# Designing a minibinder against a bacterial thioesterase

A binder for this site on a Deltaproteobacteria thioesterase has to satisfy two kinds of surface at once. A helix presents a mix of nonpolar, polar and charged side chains, while the neighboring strand offers backbone groups that can form hydrogen bonds.

Target sequence: MGIVHHANYLRFCENARIVWLETHDKSYPEWLAMGLHFAVTHAELDFRLPARFDDDLEITTWLEWVRGASLAMAYRIECQGVLLLTGRTEHASINGEGRVRRLPKEDRVRLRKLARPDSGRSLPDGR

Starting binder, 64 residues: VTFYVEITIDGDDATAELLASSDGDVQAEFSAELTDDGLDLSATLLSADPDAPPELTFVIRIVR

Here is the predicted structure of the unmutated complex.
Amino acid sequence: MGIVHHANYLRFCENARIVWLETHDKSYPEWLAMGLHFAVTHAELDFRLPARFDDDLEITTWLEWVRGASLAMAYRIECQGVLLLTGRTEHASINGEGRVRRLPKEDRVRLRKLARPDSGRSLPDGR
Amino acid sequence: VTFYVEITIDGDDATAELLASSDGDVQAEFSAELTDDGLDLSATLLSADPDAPPELTFVIRIVR
Repeated sequence: MGIVHHANYLRFCENARIVWLETHDKSYPEWLAMGLHFAVTHAELDFRLPARFDDDLEITTWLEWVRGASLAMAYRIECQGVLLLTGRTEHASINGEGRVRRLPKEDRVRLRKLARPDSGRSLPDGR
Repeated sequence: VTFYVEITIDGDDATAELLASSDGDVQAEFSAELTDDGLDLSATLLSADPDAPPELTFVIRIVR
């Protein structure tokens, strides 16, 4: 029996964010080389149905918004077309001293073009 | 873009393999690590499509 613990969903979402950023902008090592990393400042996970591991989990992620020193990611997890989880996380860009720092302008411009503020947002109460 | 990934867990070891992607121009390596806090999945893009759509989807199958 392959039961995925709730902590694994959060890790899948985190990994999805990292790959999303690498696909569209920079890899996590590249951010670190610039003296920046992202700290989670807010996380919401809405577990619609109990986790079941039949065959495949479909995890979809996108950027909701980006600001001067923060961004928000959204997530959906489905199995065979059935919605299991929706989520969103907010992140601040910080330096090695833990101080908030602005994202470079070229990165903000690039990311803003990709933001989808509500098209994939699920309802908190889901039915 | 959709990545189809298989994660294999054997005892304390985990591995990941990209089985396919919906965009043939995108190539990536996936790796997995089983830790005390759970299963970590990571990816490194070997080639990318600069026109990749805003949504990314991962279809993950976990096998033991």

In the starting model, binder strand 4 lies along the target helix and strand 5 pairs with the target strand. Every structure and binding effect here is computed, and however plausible, none has been measured. Each trial mutates the binder and is compared with the baseline, the best design up to that point.

## 1. I60L

Binder I60, in strand 5, makes a backbone hydrogen bond with target L57 and packs against target I59. The leucine variant is predicted to bind worse, and the model cannot place it reliably. Isoleucine's beta-branched side chain favors strand geometry, so it may support this pairing better than leucine.

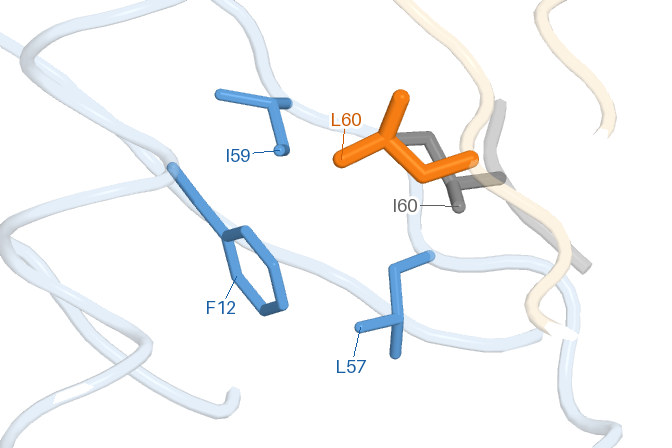
Close-up of I60L near target F12, L57 and I59, with the old side chain in gray, the new one in orange and target residues in blue. The close-ups each come from a single predicted structure, whose polar contacts are dashed; only those that persist from model to model count as bonds in the text.

## 2. P54V

Binder P54, in the loop before strand 5, hydrogen-bonds through its backbone to target W20 and rests on target L114 and R116. With valine, predicted affinity falls and the binding mode becomes uncertain. Valine may suit this turn poorly, though there are no dependable contacts to show why.

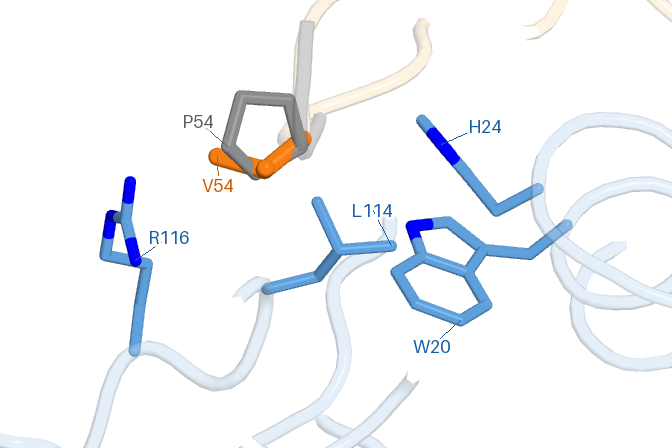
P54V with target W20, H24, L114 and R116.

## 3. P53V

The adjacent binder proline, P53, accepts a backbone hydrogen bond from target H24. The variant scores below the baseline, with no trustworthy placement on the target. Proline's ring restricts the backbone and may hold its carbonyl ready for that bond.

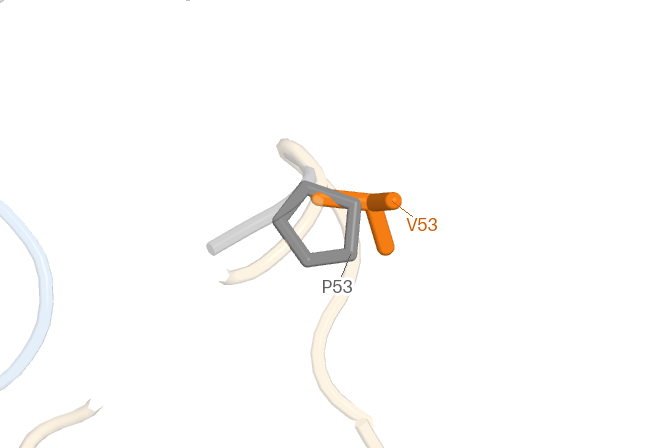
P53V, with no target residue close enough to be drawn.

## 4. A43V + L45I + R61Y

In binder strand 4, A43 grazes target V19, while L45 packs on target E22 and T23 and forms a backbone hydrogen bond to E22. Binder R61, in strand 5, makes a salt bridge with target D56. The combination is a far poorer predicted binder and has no well-defined complex. Crowding against the helix or loss of the charge pair could be responsible, but the effects cannot be separated.

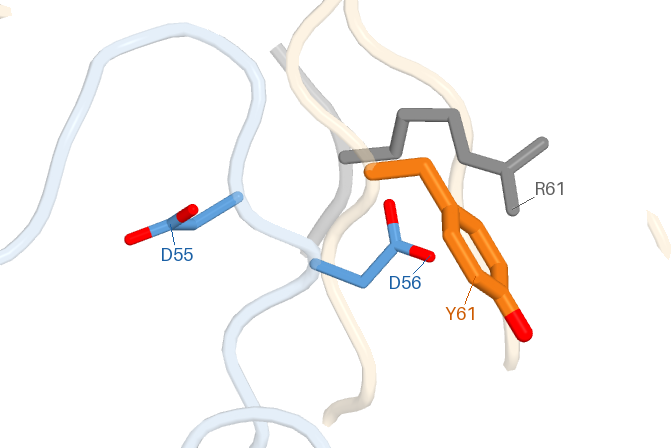
R61Y beside target D55 and D56.

## 5. D37E

Binder D37 forms a salt bridge from a loop to target R11. Glutamate leaves predicted affinity about the same. The bridge persists, and binder I60 picks up target F12. Either length of acid seems able to reach the flexible arginine, and the baseline stays.

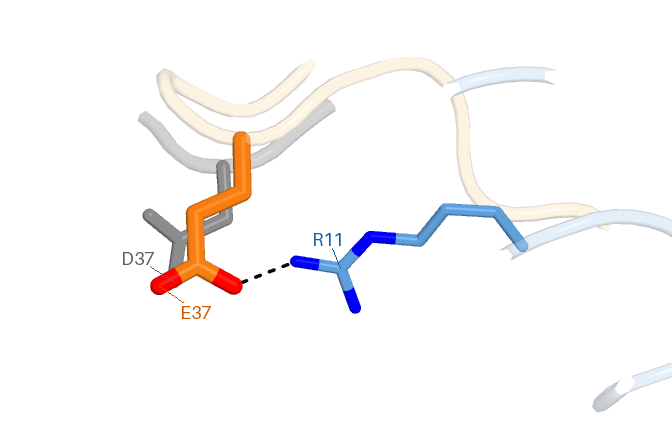
D37E with target R11.

## 6. A48K

Binder A48 sits in the loop after strand 4, without a steady target contact. The lysine variant is predicted to bind better and becomes the baseline.

K48 packs against target E22, hydrogen-bonds to its backbone and forms a salt bridge with target E30. Elsewhere, binder I60 gains target F12 and binder L56 loses target T23. A long, positive side chain probably suits the acidic residues and free carbonyls around the end of this helix.

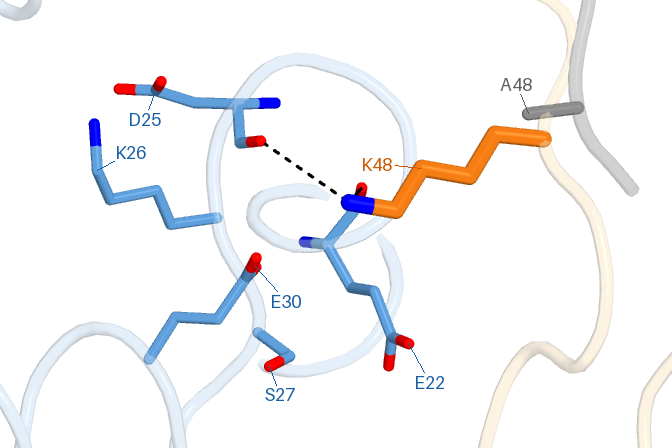
A48K near target E22, D25, K26, S27 and E30.

## 7. Y4F + D40F + K48A

Binder Y4, in strand 1, has no steady contact. Binder D40, in strand 4, packs and forms a salt bridge with target R11, and K48 engages target E22 and E30. This variant is expected to be a weaker binder.

F4 stays off the interface, F40 only packs on target R11, and A48 merely brushes the target. Binder D37 also loses its bridge to R11. A new backbone bond from binder D49 to target T23 apparently does not offset the lost charge pairs, although no single mutation can be blamed.

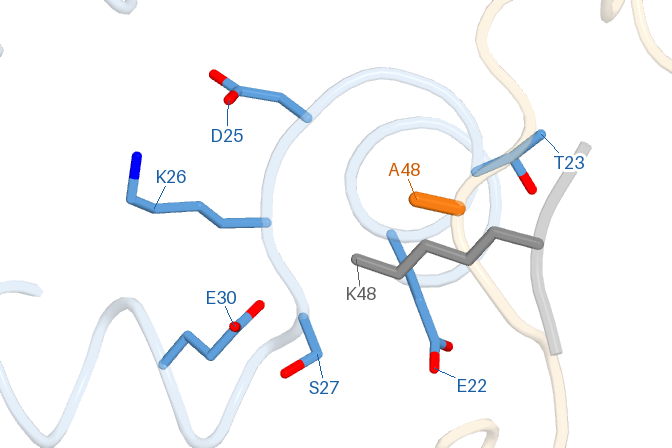
K48A near target E22, T23, D25 and E30.

## 8. L41I + A52P + F58L

Binder L41, in strand 4, makes a backbone hydrogen bond to target N15, and loop residue A52 skims target T23 and H24. Binder F58, in strand 5, packs on target A16, V19 and I59 and pairs with the I59 backbone. Predicted affinity rises, and all three mutations carry forward.

I41 adds packing on target N15, P52 rests on target H24, and L58 keeps the strand pairing and the contacts with target A16 and V19. Binder F3 now reaches target V19 and T23, and binder F30 reaches V19. The binder's core seems to close more snugly around the helix, but this trial cannot assign credit.

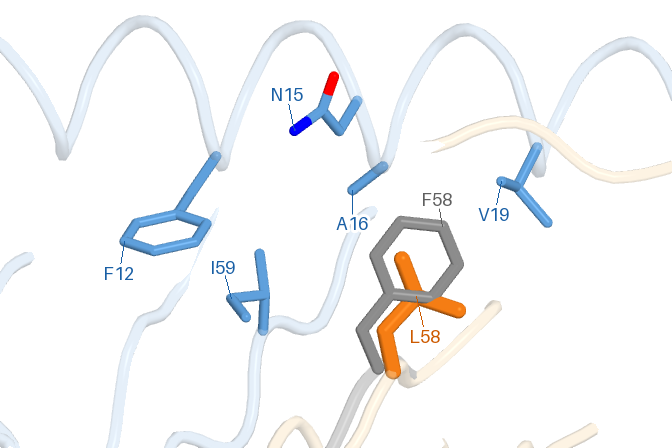
F58L among target F12, N15, A16, V19 and I59.

## 9. Y4E

Binder Y4 has no lasting contact with the target. The glutamate variant scores level with the baseline and is not kept. E4 makes no steady contact either, which probably explains why such a different side chain is tolerated.

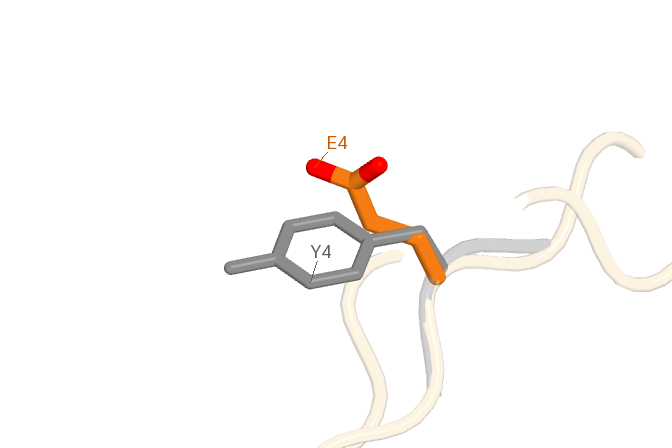
Y4E, with no target residue near enough to appear.

## 10. I41L + P54W + E55H

Binder I41 packs and hydrogen-bonds at target N15. Binder P54 bonds to target W20 and touches target R116, while E55, in strand 5, lies on target T60 and W62. The variant is predicted to bind about as well as the baseline, which remains in place.

L41 keeps the same contacts. W54 keeps those of the proline and adds target W62, which H55 no longer touches. Binder D37 loses its salt bridge and binder L56 leaves target A16. Gains and losses may cancel, but proline is evidently not essential at binder position 54 in this combination.

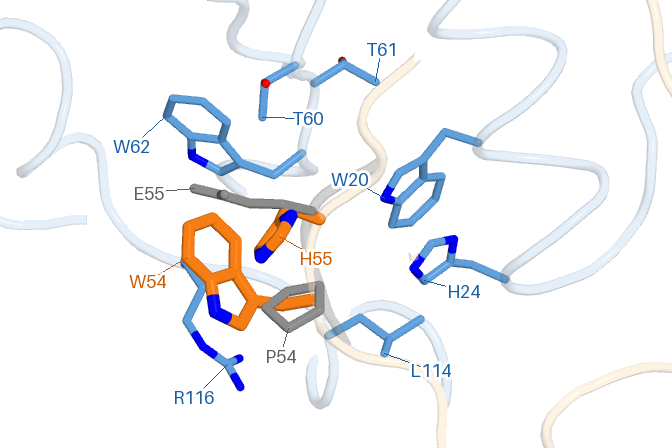
P54W and E55H near target W20, T60, W62 and R116.

## 11. A43P

Binder A43 packs against target V19 from within strand 4. Proline makes the design a poorer predicted binder.

P43 touches target I18 and V19, and binder L46 moves onto target E22 and T23. However, binder L45 loses its backbone bond and packing with E22, and binder F30 leaves V19. Proline lacks a backbone NH and fits strands badly, so it probably distorts this stretch.

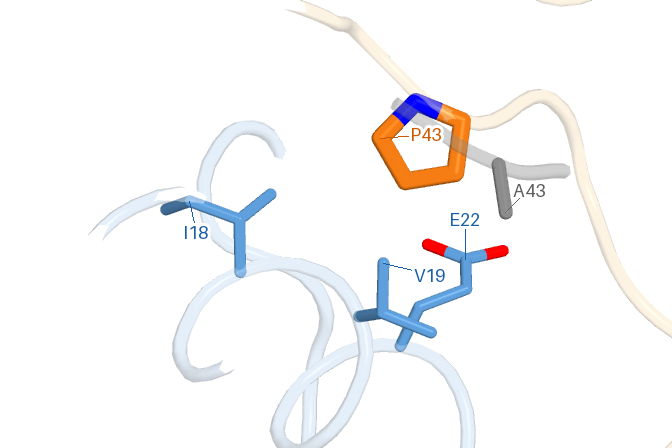
A43P with target I18, V19 and E22.

## 12. P53V + E55R + L56E

Binder P53 bonds to target H24, and E55 lies on target T60 and W62. Binder L56, in strand 5, packs against target A16, V19, W20 and T61 and pairs with the T61 backbone.

Predicted affinity falls sharply, and no reliable complex emerges. Burying glutamate in that largely nonpolar groove is likely costly. Yet P53V was unfavorable alone in trial 3, and E55R reverses a charge near target R116, so the cause may be shared.

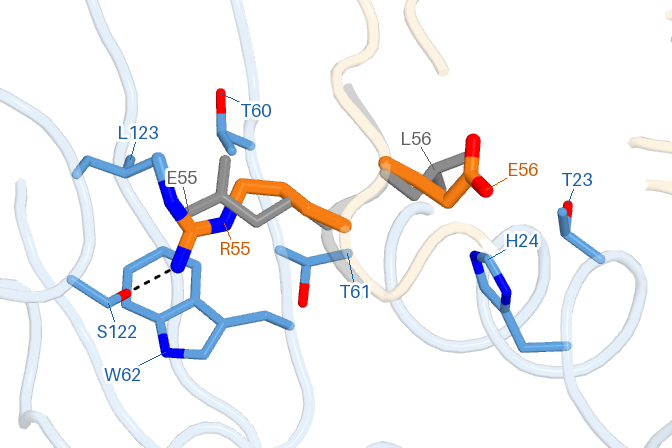
L56E and E55R near target T23, H24, T60, T61 and W62.

## 13. L58F

Binder L58 packs on target A16 and V19 and pairs with the backbone of target I59. Restoring phenylalanine, with the other trial 8 mutations retained, gives a design that scores below the baseline.

F58 keeps those contacts, but binder F3 loses target V19 and T23, and binder F30 loses V19, while a few contacts form elsewhere. This isolates a benefit of leucine, whose smaller size probably lets those core rings approach the helix.

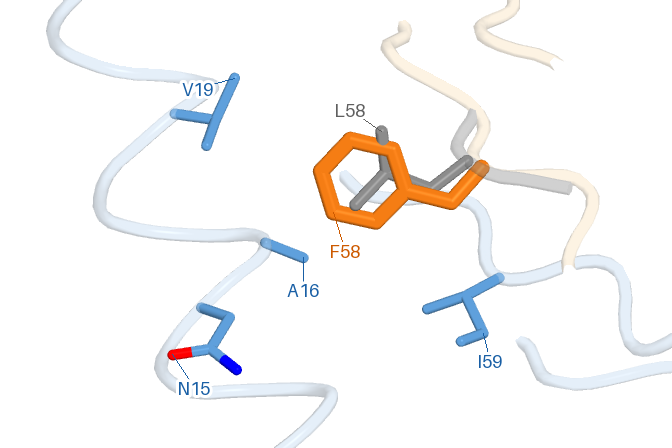
L58F with target N15, A16, V19 and I59.

## 14. L58K

Lysine replaces the same binder leucine, which sits against target A16 and V19. The result is expected to be a much weaker binder.

K58 retains the strand pairing and target A16 but loses V19. Binder F3 leaves target T23, and the hydrogen bonds from binder L39 to target N15 and binder K48 to target E22 disappear. The likely cost is burying a charge without an acidic partner.

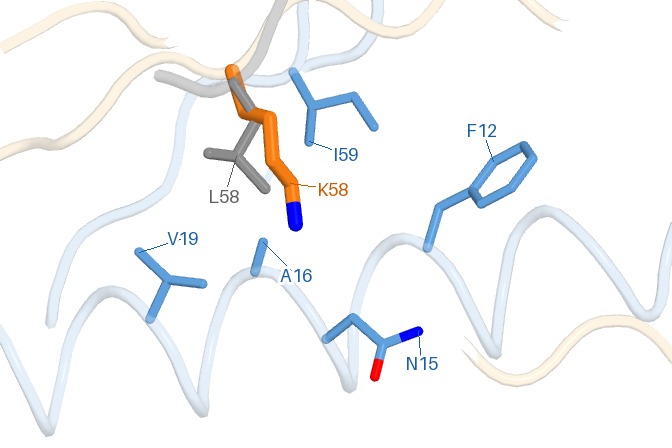
L58K among target F12, N15, A16, V19 and I59.

## 15. R64S

R64, the binder's last residue, packs against target M1. The serine variant scores above the baseline and replaces it. S64 has no steady target contact, so the contacts do not explain the gain.

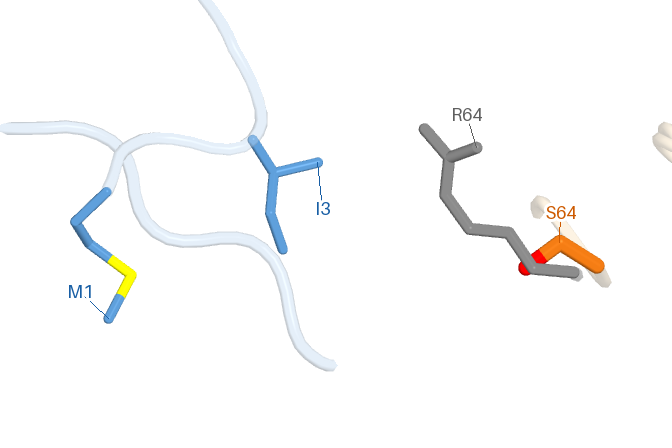
R64S near target M1 and I3.

## 16. L45Y

Binder L45 packs on target E22 and T23, with a backbone hydrogen bond to E22. With tyrosine, the design is predicted to bind worse. Y45 keeps the same contacts, leaving the reason unclear, though its larger ring may fit less well.

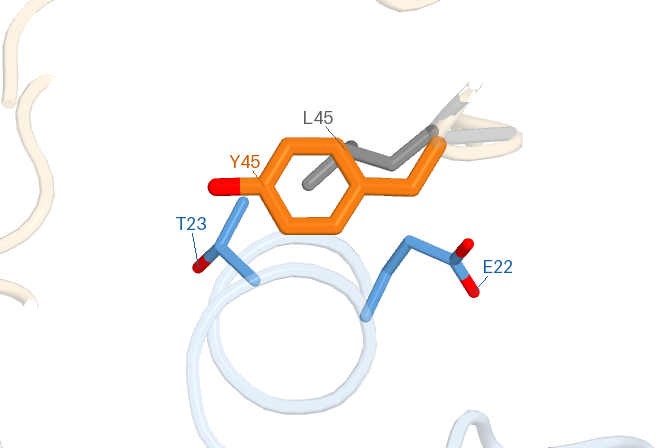
L45Y with target E22 and T23.

## 17. A43P

Binder A43, still packed on target V19, is changed to proline in the baseline that now carries S64. Predicted affinity falls steeply.

P43 touches target V19 and E22, and binder E55 gains a salt bridge to target R121. As in trial 11, binder L45 loses E22 and binder F30 loses V19, again suggesting a distorted strand 4. The contacts do not show why the penalty is larger here.

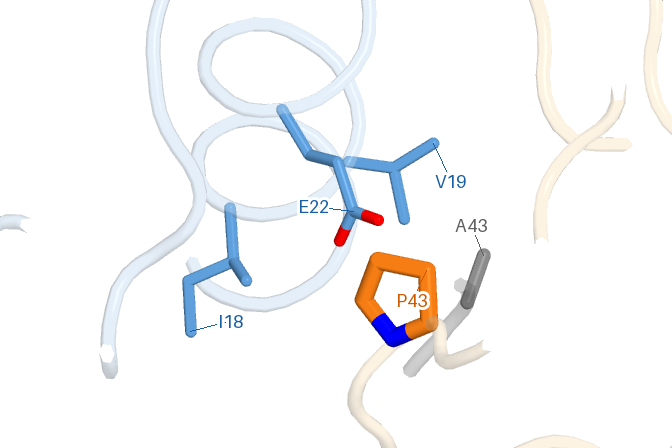
A43P beside target I18, V19 and E22.

## 18. G24P + D25N + S64R

Binder G24, D25 and S64 are loop residues without steady target contacts. The variant scores below the baseline, and none of the new residues engages the target. Proline may strain a turn that needs glycine, or the returning arginine may undo the gain of trial 15, but neither is isolated.

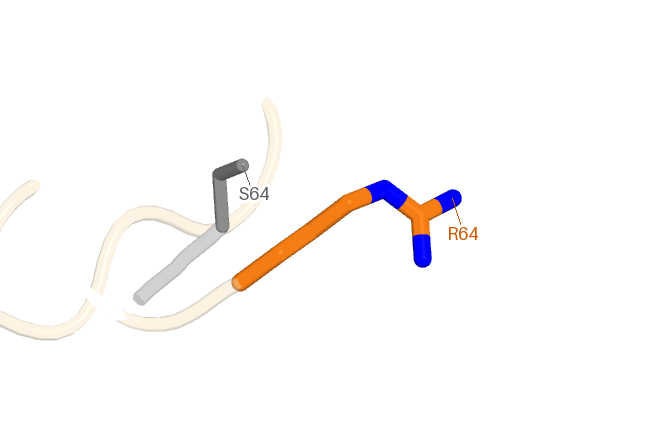
S64R, with no target residue within drawing range.

## 19. E33R + A43P + S64R

Binder E33, in strand 3, and S64 make no steady target contact, while A43 rests on target V19. This design is predicted to bind far worse.

Neither arginine engages the target, and P43 touches target I18 and V19. Once more, binder L45 loses target E22 and binder F30 loses V19. That recurring pattern implicates the proline, though the arginines may contribute.

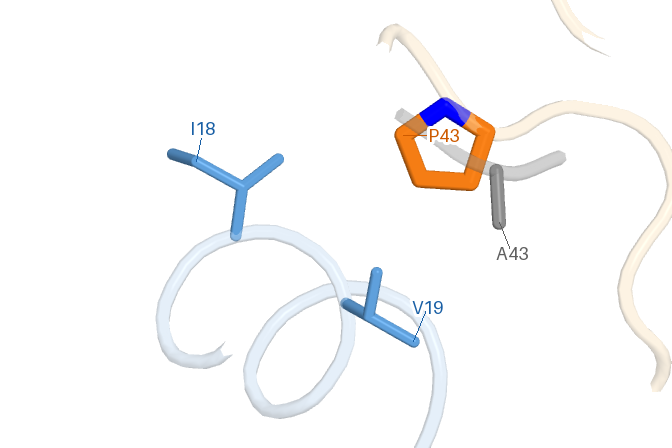
A43P with target I18 and V19.

## What the predictions favor

The best design comes from trial 15 and carries L41I + A48K + A52P + F58L + R64S. It is predicted to bind far better than the start, with a confidently modelled interface.

Final binder sequence: VTFYVEITIDGDDATAELLASSDGDVQAEFSAELTDDGLDISATLLSKDPDPPPELTLVIRIVS

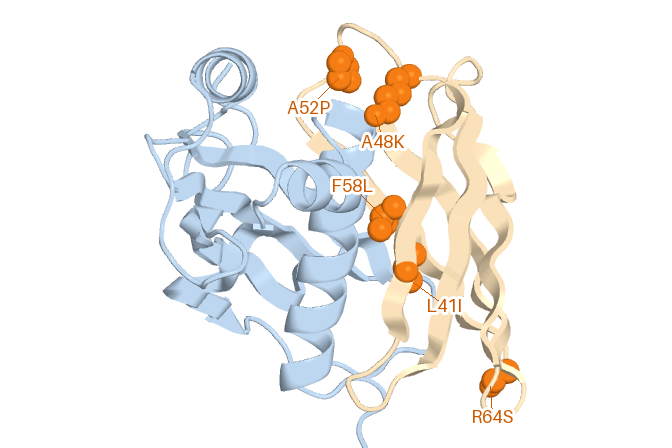
The final complex, with the target in pale blue, the binder in pale orange and side chains that differ from the start as orange spheres.

The predictions favor a nonpolar center around target A16, V19 and W20. Binder L56 and L58 fill it, with F3, F30 and A43 closing around target V19. Leucine suits binder position 58 better than phenylalanine and much better than lysine.

Backbone hydrogen bonds frame this center. Binder L56, L58 and I60 pair with target T61, I59 and L57, while binder L39, I41 and L45 bond to target N15 and E22. Isoleucine is preferred to leucine at binder position 60, and leucine to tyrosine at 45.

At the rim, the models favor lysine at binder position 48, whose bond to the target E22 backbone persists in the final design although its salt bridge does not. Binder D40 supplies an acid for target R11, and the prolines at binder positions 52 to 54 lie along target H24 and W20. Serine is preferred to arginine at the binder's end, for unclear reasons.

The changes to avoid are a charge in the nonpolar groove, proline at binder position 43, and valine at binder position 53 or 54.